# Shaping a nanobody against the flagellar protein FliS

The starting design is a nanobody that sits against a largely helical face of FliS from Pseudolabrys. No structure or binding outcome here is measured; all come from computation.

Target sequence: MAQQATHSMVASIYRTTAATTSPLAGVVMLYDRVIQELSRTVAALEHKRLDQAFGHLEAATTILRGLCHNLNFDKGGAVAEHMRDTYVRLILSALHSLGKPDAIARFNKLIVAVTDLRDAWADVRVQQAKATAERG

Starting nanobody: EVQLLESGGGLVQPGGSLRLSCAASGRISSLLAMAWFRQAPGKERELVSEISSDGYTYYADSVKGRFTISRDNSKNTLYLQMNSLKPEDTAVYYCNARAVRRREYVQYWGQGTLVTVSS

Predicted structure:
Amino acid sequence: MAQQATHSMVASIYRTTAATTSPLAGVVMLYDRVIQELSRTVAALEHKRLDQAFGHLEAATTILRGLCHNLNFDKGGAVAEHMRDTYVRLILSALHSLGKPDAIARFNKLIVAVTDLRDAWADVRVQQAKATAERG
Amino acid sequence: EVQLLESGGGLVQPGGSLRLSCAASGRISSLLAMAWFRQAPGKERELVSEISSDGYTYYADSVKGRFTISRDNSKNTLYLQMNSLKPEDTAVYYCNARAVRRREYVQYWGQGTLVTVSS
């Protein structure tokens, strides 16, 4: 899931940049906040604080919904549609994981997946900056 | 392998202050956050405070306004300034670092430093 999305994002920098209405630095920052909230969900679960785990999970999924809302389907096309599907799957997987006996393992994998996506957006930002400098 | 070493624990009277330090043996690649956890006798280990790699901080409600987390990147050192200490703060305090390396979520833990708040 995240590995395939990561590969597609790098390969189509122009469509990827156009797929969001947000500045790329802001997208990366929001991904970092999702990762931190998921990490706190894991910590709360590890230490048997389900009340705290639920609160951190809600914060993470709220950010993911915001990222989804900021997608630009008109200009982003297939990349925007792929990202919407990815955000929906991440949200559903996160919510479904909370009640599972292997919840911590599931959230650890989600942290890795979101980190892969975060790194892909950071790379798109770097490539965008290079393209702008070369035109200038 | 990265190692974390805590220092600064000790015995202090209620209302006193302590500053905990955690030195990392080297740079932690792809660091997500560093944190302080504590474990009081007979209780579960709990998150006290966390600072993300980009400087964003989190505090447990029980320590908000009394504890301050900070990090000195040039020294690979995490700090916890603990003011207005209470007997309830008595615990072993552990330094923790969290990262994603080679597509794996990993944690590093120190061995802990004891803080005792007693009259």
């Amino acid at each position: 899931m995240a590995q395939q999305a990561t590969h597609s994002m790098v390969a189509s920098i122009y469509r990827t940049t156009a797929a969001t209405t947000s500045p790329l630095a802001g997208v990366v920052m929001l991904y970092d906040r999702v990762i931190q909230e998921l990490s706190r969900t894991v910590a709360a679960l590890e230490h048997k604080r389900l009340d705290q785990a639920f609160g951190h999970l809600e914060a993470a999924t709220t950010i993911l919904r915001g990222l989804c809302h900021n997608l630009n389907f008109d200009k982003g096309g297939a990349v925007a549609e792929h990202m919407r599907d990815t955000y929906v799957r991440l949200i559903l997987s996160a919510l479904h994981s909370l009640g599972k006996p292997d919840a911590i393992a599931r959230f650890n994998k989600l942290i890795v997946a979101v980190t892969d996506l975060r790194d892909a957006w950071a790379d798109v930002r770097v490539q965008q900056a290079k393209a702008t400098a070369e035109r200038g | 392998e990265v190692q974390l070493l805590e220092s600064g624990g000790g015995l202090v009277q209620p209302g006193g202050s302590l500053r905990l330090s955690c030195a990392a043996s080297g740079r932690i690649s792809s660091l997500l956050a560093m944190a302080w956890f504590r474990q009081a006798p007979g209780k579960e280990r709990e998150l006290v405070s966390e600072i993300s790699s980009d400087g964003y901080t989190y505090y447990a409600d029980s320590v908000k306004g009394r504890f301050t987390i900070s990090r000195d990147n040039s020294k690979n050192t995490l700090y916890l300034q603990m003011n207005s200490l209470k007997p309830e703060d008595t615990a072993v305090y552990y330094c923790n670092a969290r990262a994603v390396r080679r597509r794996e979520y990993v944690q590093y833990w120190g061995q802990g430093t004891l803080v005792t708040v007693s009259s």

Residues are numbered sequentially along each chain, without an antibody numbering scheme.

The binder's CDR1 places L32 against the target's I35. CDR2 lies across the target's R33, Q36, R40 and H56, while CDR3 reaches Q3, E46, N108, I111 and T115. The framework takes part too: binder F37, E44, R45 and L47 rest on the stretch of FliS from R40 to K48. Each round mutates the running best and is compared with it.

## 1. L32→V and E50→D

Can L32→V with E50→D be regarded as beneficial for engaging the target?

Result: Yes, the pair is predicted to be highly beneficial, and it becomes the running best.

In CDR1, valine touches the target's I35 as leucine did. In CDR2, aspartate keeps the salt bridge to the target's R40 but gives up glutamate's packing against it. Shorter side chains may let the surfaces settle together more comfortably, though neither mutation can be credited separately.

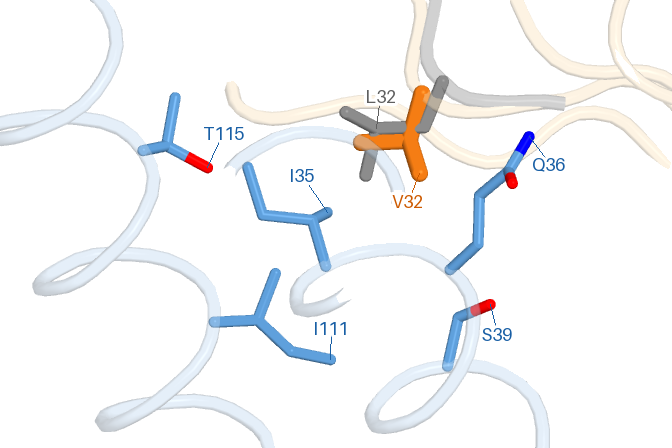
L32→V near the target's I35, Q36 and I111, with the old side chain gray, the new one orange and target residues blue. Here and below, any dashes link polar atoms that lie close in one sampled model; the description keeps to bonds found in a majority of the models.

## 2. S53→A

Does S53→A weaken or strengthen the binder's association with the target?

Result: It does neither in the prediction, so the running best stays.

Neither serine nor alanine makes a lasting contact with FliS from this CDR2 position, so the lost hydroxyl probably has little to do at the interface.

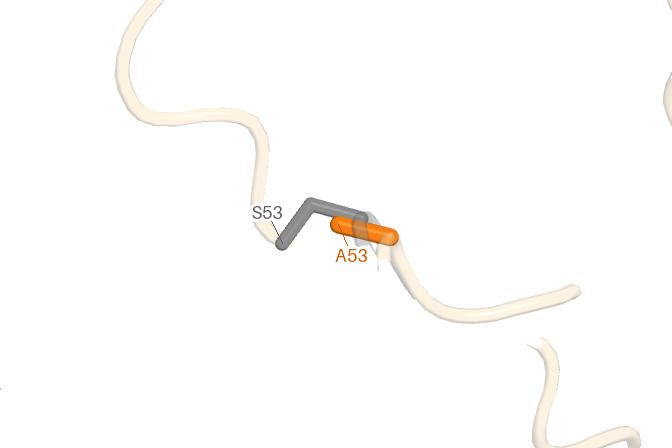
S53→A, with no target residue near enough to be drawn.

## 3. Y56→E and V100→N

After Y56→E and V100→N, how well does this binder bind?

Result: Far less well than before, the prediction says, and both are dropped.

Y56 in CDR2 lies against the target's M29 and R33, and V100 in CDR3 against V112 and T115. The variant has no reliable modelled placement, so its contacts are unknown. Glutamate might seem a partner for R33, but it lacks the ring's broad surface, while asparagine makes a hydrophobic contact polar. Either could be responsible.

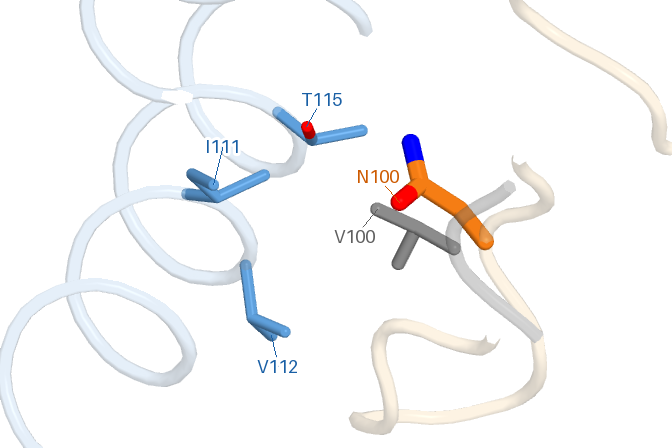
V100→N, overlaid on the earlier design's pose near the target's I111, V112 and T115.

## 4. Y58→P and R98→A

Assuming the variant with Y58→P and R98→A were built, would it beat the running best?

Result: Probably not; it is predicted to fall far short.

Y58 in CDR2 rests on the target's R40 and H56, and R98 in CDR3 forms a salt bridge with E46. With both replaced, the binder finds no dependable position. The lost ring, the lost charge and proline's restriction of the backbone are all plausible causes.

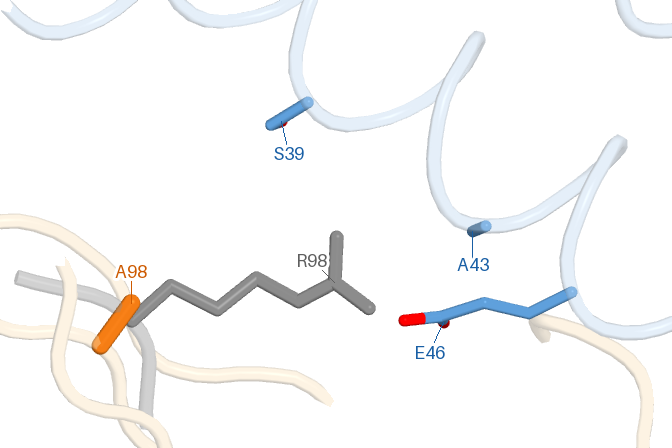
R98→A, overlaid on the earlier design's pose near the target's S39, A43 and E46.

## 5. Y105→E

Is binding impaired by Y105→E?

Result: Yes, predicted binding is severely impaired, and tyrosine stays.

This CDR3 ring covers the target's N108 and I111. The glutamate variant cannot be placed with confidence. A carboxylate is costly to remove from water, and an isoleucine offers it no compensation, which may explain the loss.

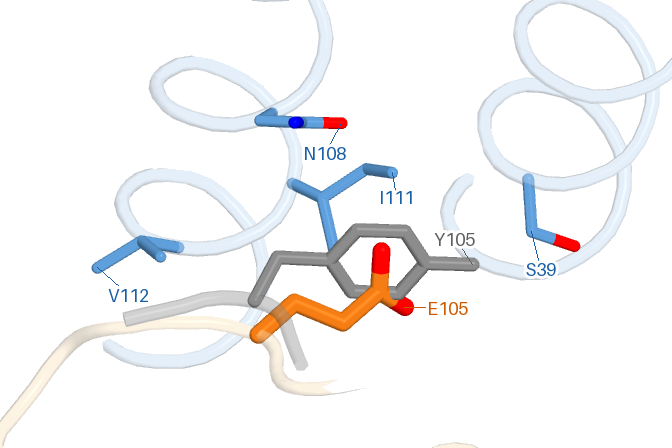
Y105→E, overlaid on the earlier design's pose near the target's S39, N108 and I111.

## 6. Y56→W and Y58→L

Can Y56→W with Y58→L be considered beneficial?

Result: No, the pair is predicted to be very detrimental and is set aside.

These CDR2 tyrosines cover the target's M29 and R33, and R40 and H56, respectively. Both replacements can pack in principle, yet no convincing complex emerges. Ring shape or a hydroxyl may matter at one site or both, since tyrosine can lie flat against arginine while remaining partly polar.

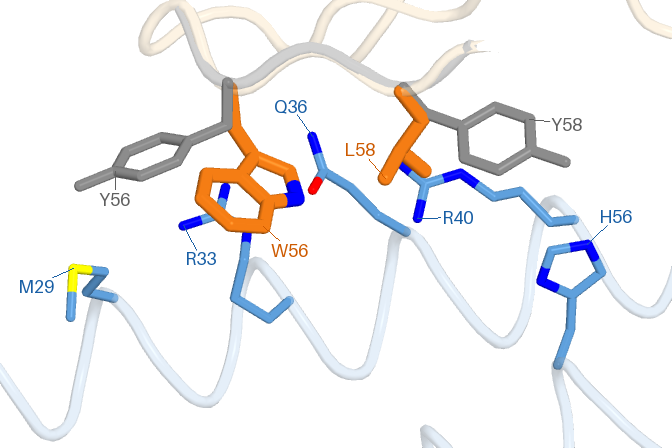
Y56→W and Y58→L, overlaid on the earlier design's pose near the target's M29, R33, R40 and H56.

## 7. S52→E

Does S52→E weaken or strengthen the association?

Result: It weakens it greatly in the prediction and is not kept.

The small CDR2 serine hydrogen-bonds to the target's R33 and sits against Q36. With glutamate, the binder's position becomes uncertain. Nearby arginines make an acid look attractive, but there may be too little room, and the binder's D50 and D54 already bring negative charge here.

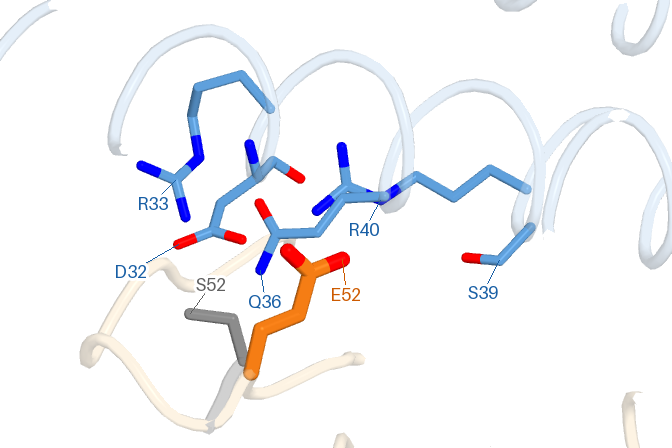
S52→E, overlaid on the earlier design's pose near the target's R33, Q36 and R40.

## 8. V100→N

After V100→N alone, how well does this binder bind?

Result: It is expected to bind far less well than before, so valine remains.

Valine's contacts with the target's V112 and T115 give way to an unresolved binding arrangement. Asparagine is similar in size, which suggests that the site prefers a nonpolar surface. This mutation could suffice to explain round 3, leaving the effect of Y56→E unknown.

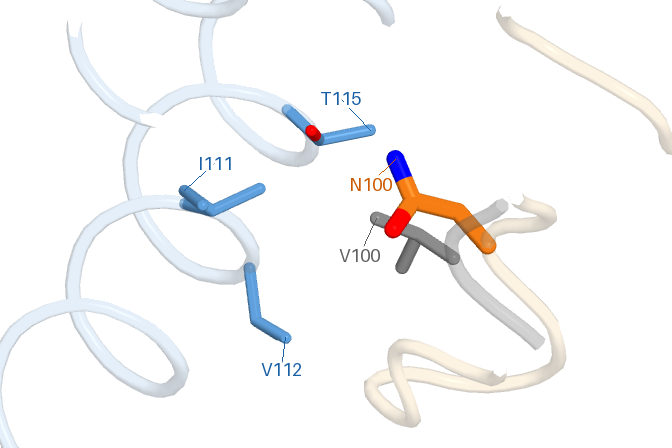
V100→N, overlaid on the earlier design's pose beside the target's V112 and T115.

## 9. V32→I

If the V32→I variant were built, would it beat the running best?

Result: Most likely, yes. It is predicted to bind better and becomes the running best.

Both residues touch the target's I35, so no new partner explains the gain. Isoleucine keeps valine's branch near the backbone and adds a carbon, perhaps filling this hydrophobic contact more completely.

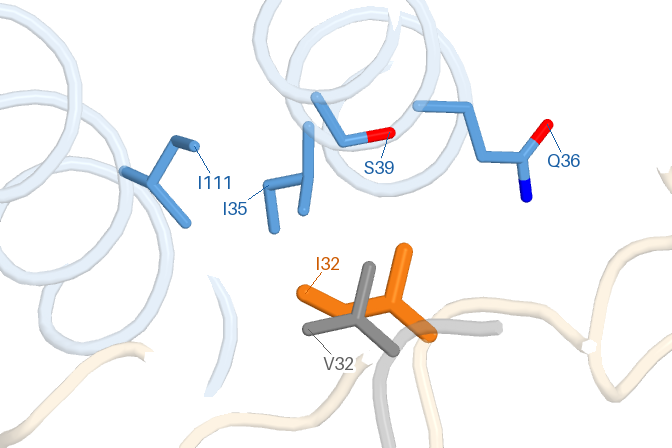
V32→I near the target's I35, Q36, S39 and I111.

## 10. D50→W

Is binding impaired by D50→W?

Result: Yes, heavily so in the prediction, and aspartate stays.

D50 forms the salt bridge with the target's R40, and the tryptophan variant yields no trustworthy complex. An indole can stack on arginine, but here it removes the complementary charge and probably crowds the site.

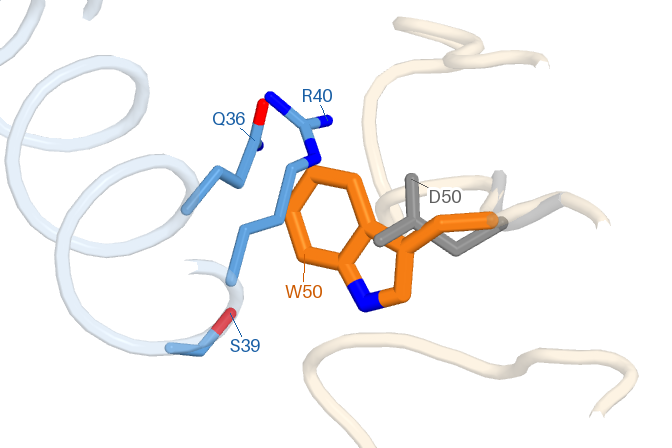
D50→W, overlaid on the earlier design's pose near the target's Q36, S39 and R40.

## 11. V100→Y

Can V100→Y be regarded as beneficial?

Result: No, it is predicted to be strongly detrimental and is discarded.

Valine rests on the target's T115 in the running best; with tyrosine, the placement is unreliable. Taken with asparagine, this suggests a site for something both compact and nonpolar.

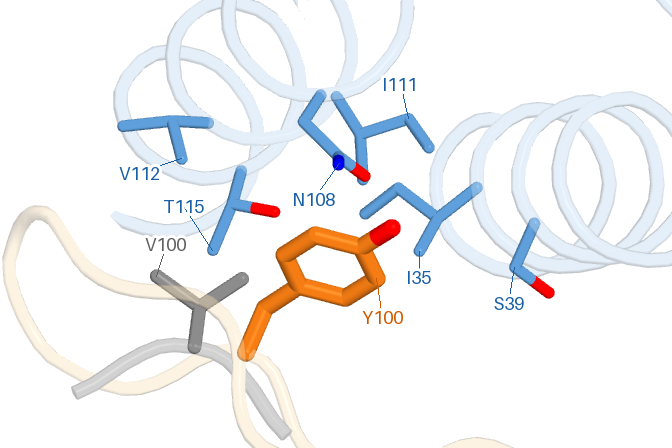
V100→Y near the target's I111, V112 and T115.

## 12. D54→V and R103→Q

Do D54→V and R103→Q together weaken or strengthen the association?

Result: They weaken the predicted association considerably, and neither is kept.

D54 in CDR2 forms a salt bridge with the target's R33, despite lying near the like-charged D32. Valine only grazes the target's D32 and R118. R103 in CDR3 pairs with the target's D116, whereas glutamine only brushes V112 and D116. Elsewhere, binder V100 gains contact with V112 and Y105 loses S39. Losing both salt bridges probably outweighs any relief from repulsion.

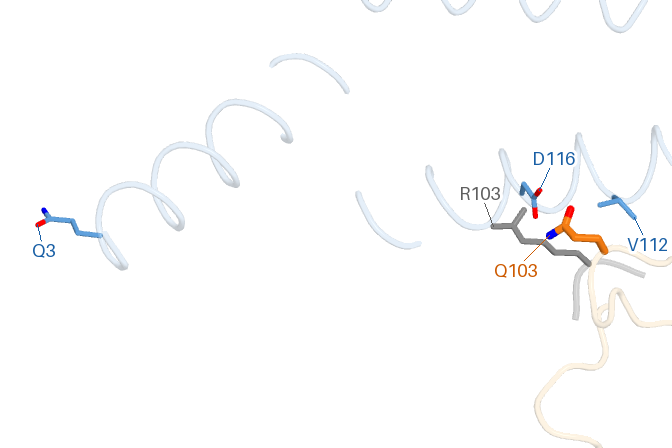
R103→Q near the target's Q3, V112 and D116.

## 13. D50→Y and D54→E

After D50→Y and D54→E, how well does this binder bind?

Result: Much less well than before, by prediction, so both aspartates remain.

They pair with the target's R40 and R33, respectively, and the variant has no well-defined position on FliS. Tyrosine at 50 echoes round 10 by exchanging a charge for a ring. Glutamate at 54 keeps its charge but reaches farther, and its own effect cannot be separated.

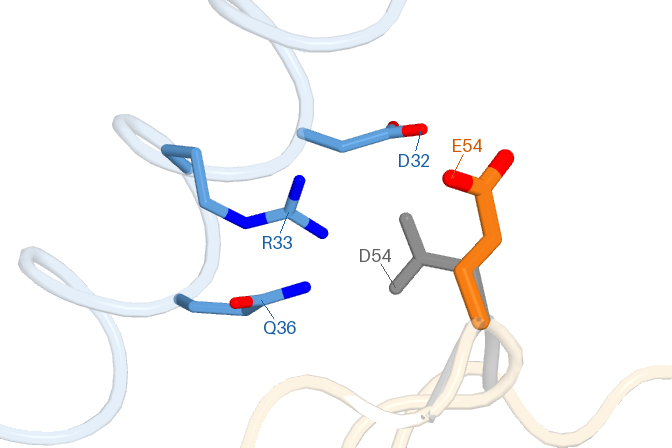
D54→E, overlaid on the earlier design's pose near the target's D32, R33 and Q36.

## 14. Q107→E

Supposing the Q107→E variant were built, would it beat the running best?

Result: Probably not; it is expected to trail by a wide margin.

This CDR3 glutamine hydrogen-bonds to the target's E46. Glutamate has almost the same shape, yet the binder no longer docks convincingly. The likely reason is that a hydrogen-bond donor becomes a negative charge facing another.

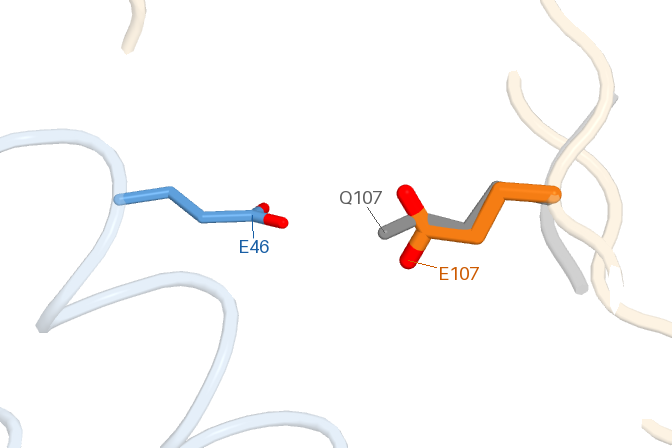
Q107→E, overlaid on the earlier design's pose beside the target's E46.

## 15. R103→M

Is binding impaired by R103→M?

Result: Yes, predicted binding is impaired, though less than in round 12, and arginine stays.

Methionine lies against the target's V112 and D116 but cannot form arginine's salt bridge with D116. The added packing apparently does not repay the lost charge pair.

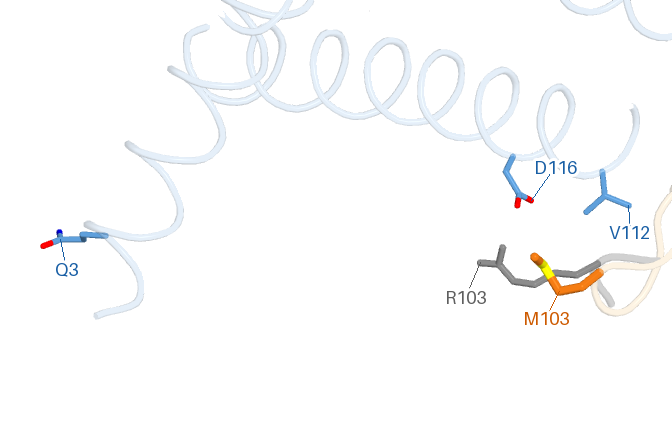
R103→M near the target's Q3, V112 and D116.

## 16. I32→L and Y105→F

Can I32→L with Y105→F be considered beneficial?

Result: No, the pair is predicted to be highly detrimental and is dropped.

Binder residue 32 shifts from the target's I35 to I111. Tyrosine at 105 touches S39, N108 and I111, while phenylalanine keeps only N108. Binder V100 gains V112, but the hydrogen bonds from R98 to the target's S39 and from Q107 to E46 disappear. These conservative mutations seem to shift the wider interface, though which one drives this is unclear.

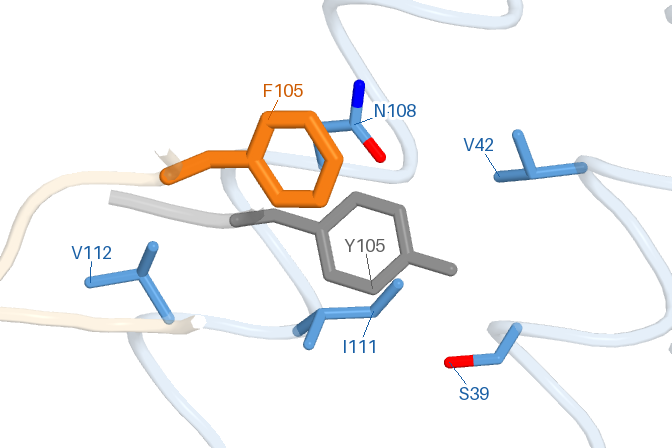
Y105→F near the target's S39, N108 and I111.

## 17. D54→T and Y105→W

Do D54→T and Y105→W weaken or strengthen the association?

Result: They weaken it sharply in the prediction, and the running best stays.

Threonine cannot replace the salt bridge to the target's R33, and tryptophan may be too large for tyrosine's place against S39, N108 and I111. With no reliable model of the complex, both explanations remain open.

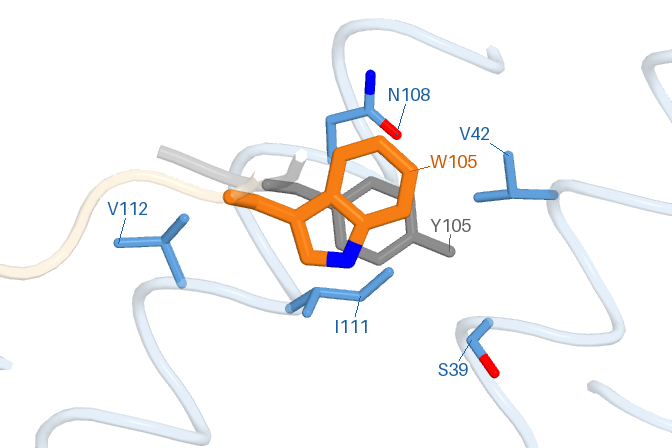
Y105→W, overlaid on the earlier design's pose near the target's S39, N108 and I111.

## 18. S52→G and S53→A

After S52→G and S53→A, how well does this binder bind?

Result: Better than before, the prediction says, and it becomes the running best.

S52 touches and hydrogen-bonds to the target's Q36, whereas glycine only skims it. A53 brushes Q36, where serine had no stable contact, and binder D54 gains a hydrogen bond to it. Glycine may give CDR2 room to resettle, consistent with the poor showing of glutamate. S53→A alone made no clear difference on an earlier design, but glycine is never tested alone, so the gain belongs to the pair.

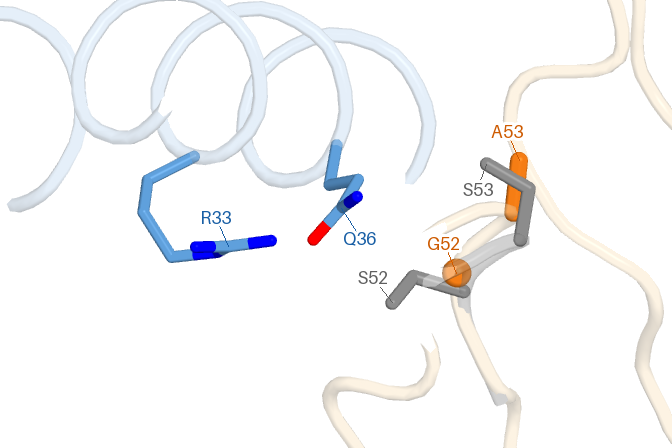
S52→G and S53→A near the target's R33 and Q36.

## What FliS wants from a binder

The best design overall carries L32→I, E50→D, S52→G and S53→A. Its interface is confidently modelled, and it is predicted to bind far better than the starting design.

Final nanobody: EVQLLESGGGLVQPGGSLRLSCAASGRISSLIAMAWFRQAPGKERELVSDIGADGYTYYADSVKGRFTISRDNSKNTLYLQMNSLKPEDTAVYYCNARAVRRREYVQYWGQGTLVTVSS

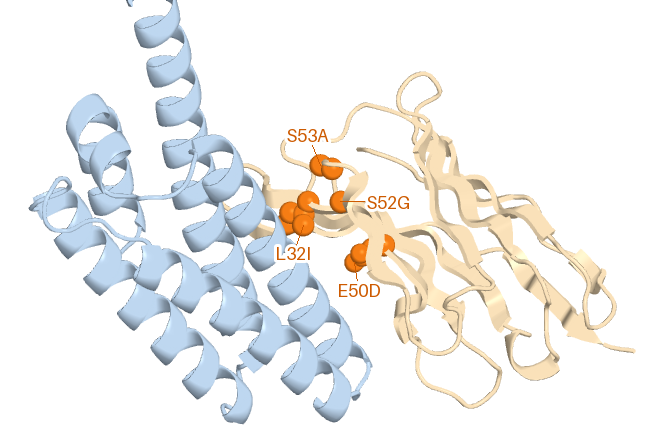
The final complex, with the target pale blue, the binder pale orange and side chains that differ from the start as orange spheres.

The predictions favor compact, branched hydrophobic residues at two binder positions: isoleucine at 32 against the target's I35, and valine at 100 against T115. They favor complementary charges, with binder D50 facing R40 and R103 facing D116, and a neutral donor, Q107, facing E46. Binder Y105 suits the patch formed by S39, N108 and I111, and the small G52 and A53 together suit the space beside Q36.

Binder D54 and Y56 at the target's R33, Y58 at R40 and H56, and R98 at S39 also appear worth keeping, although each is only changed alongside another residue. The framework contacts from F37, E44, R45 and L47 persist but are untested.

The predictions argue against large rings at binder positions 50 and 100, asparagine at 100, glutamate at 52, 105 or 107, and trading the charge at 103 for hydrophobic contact.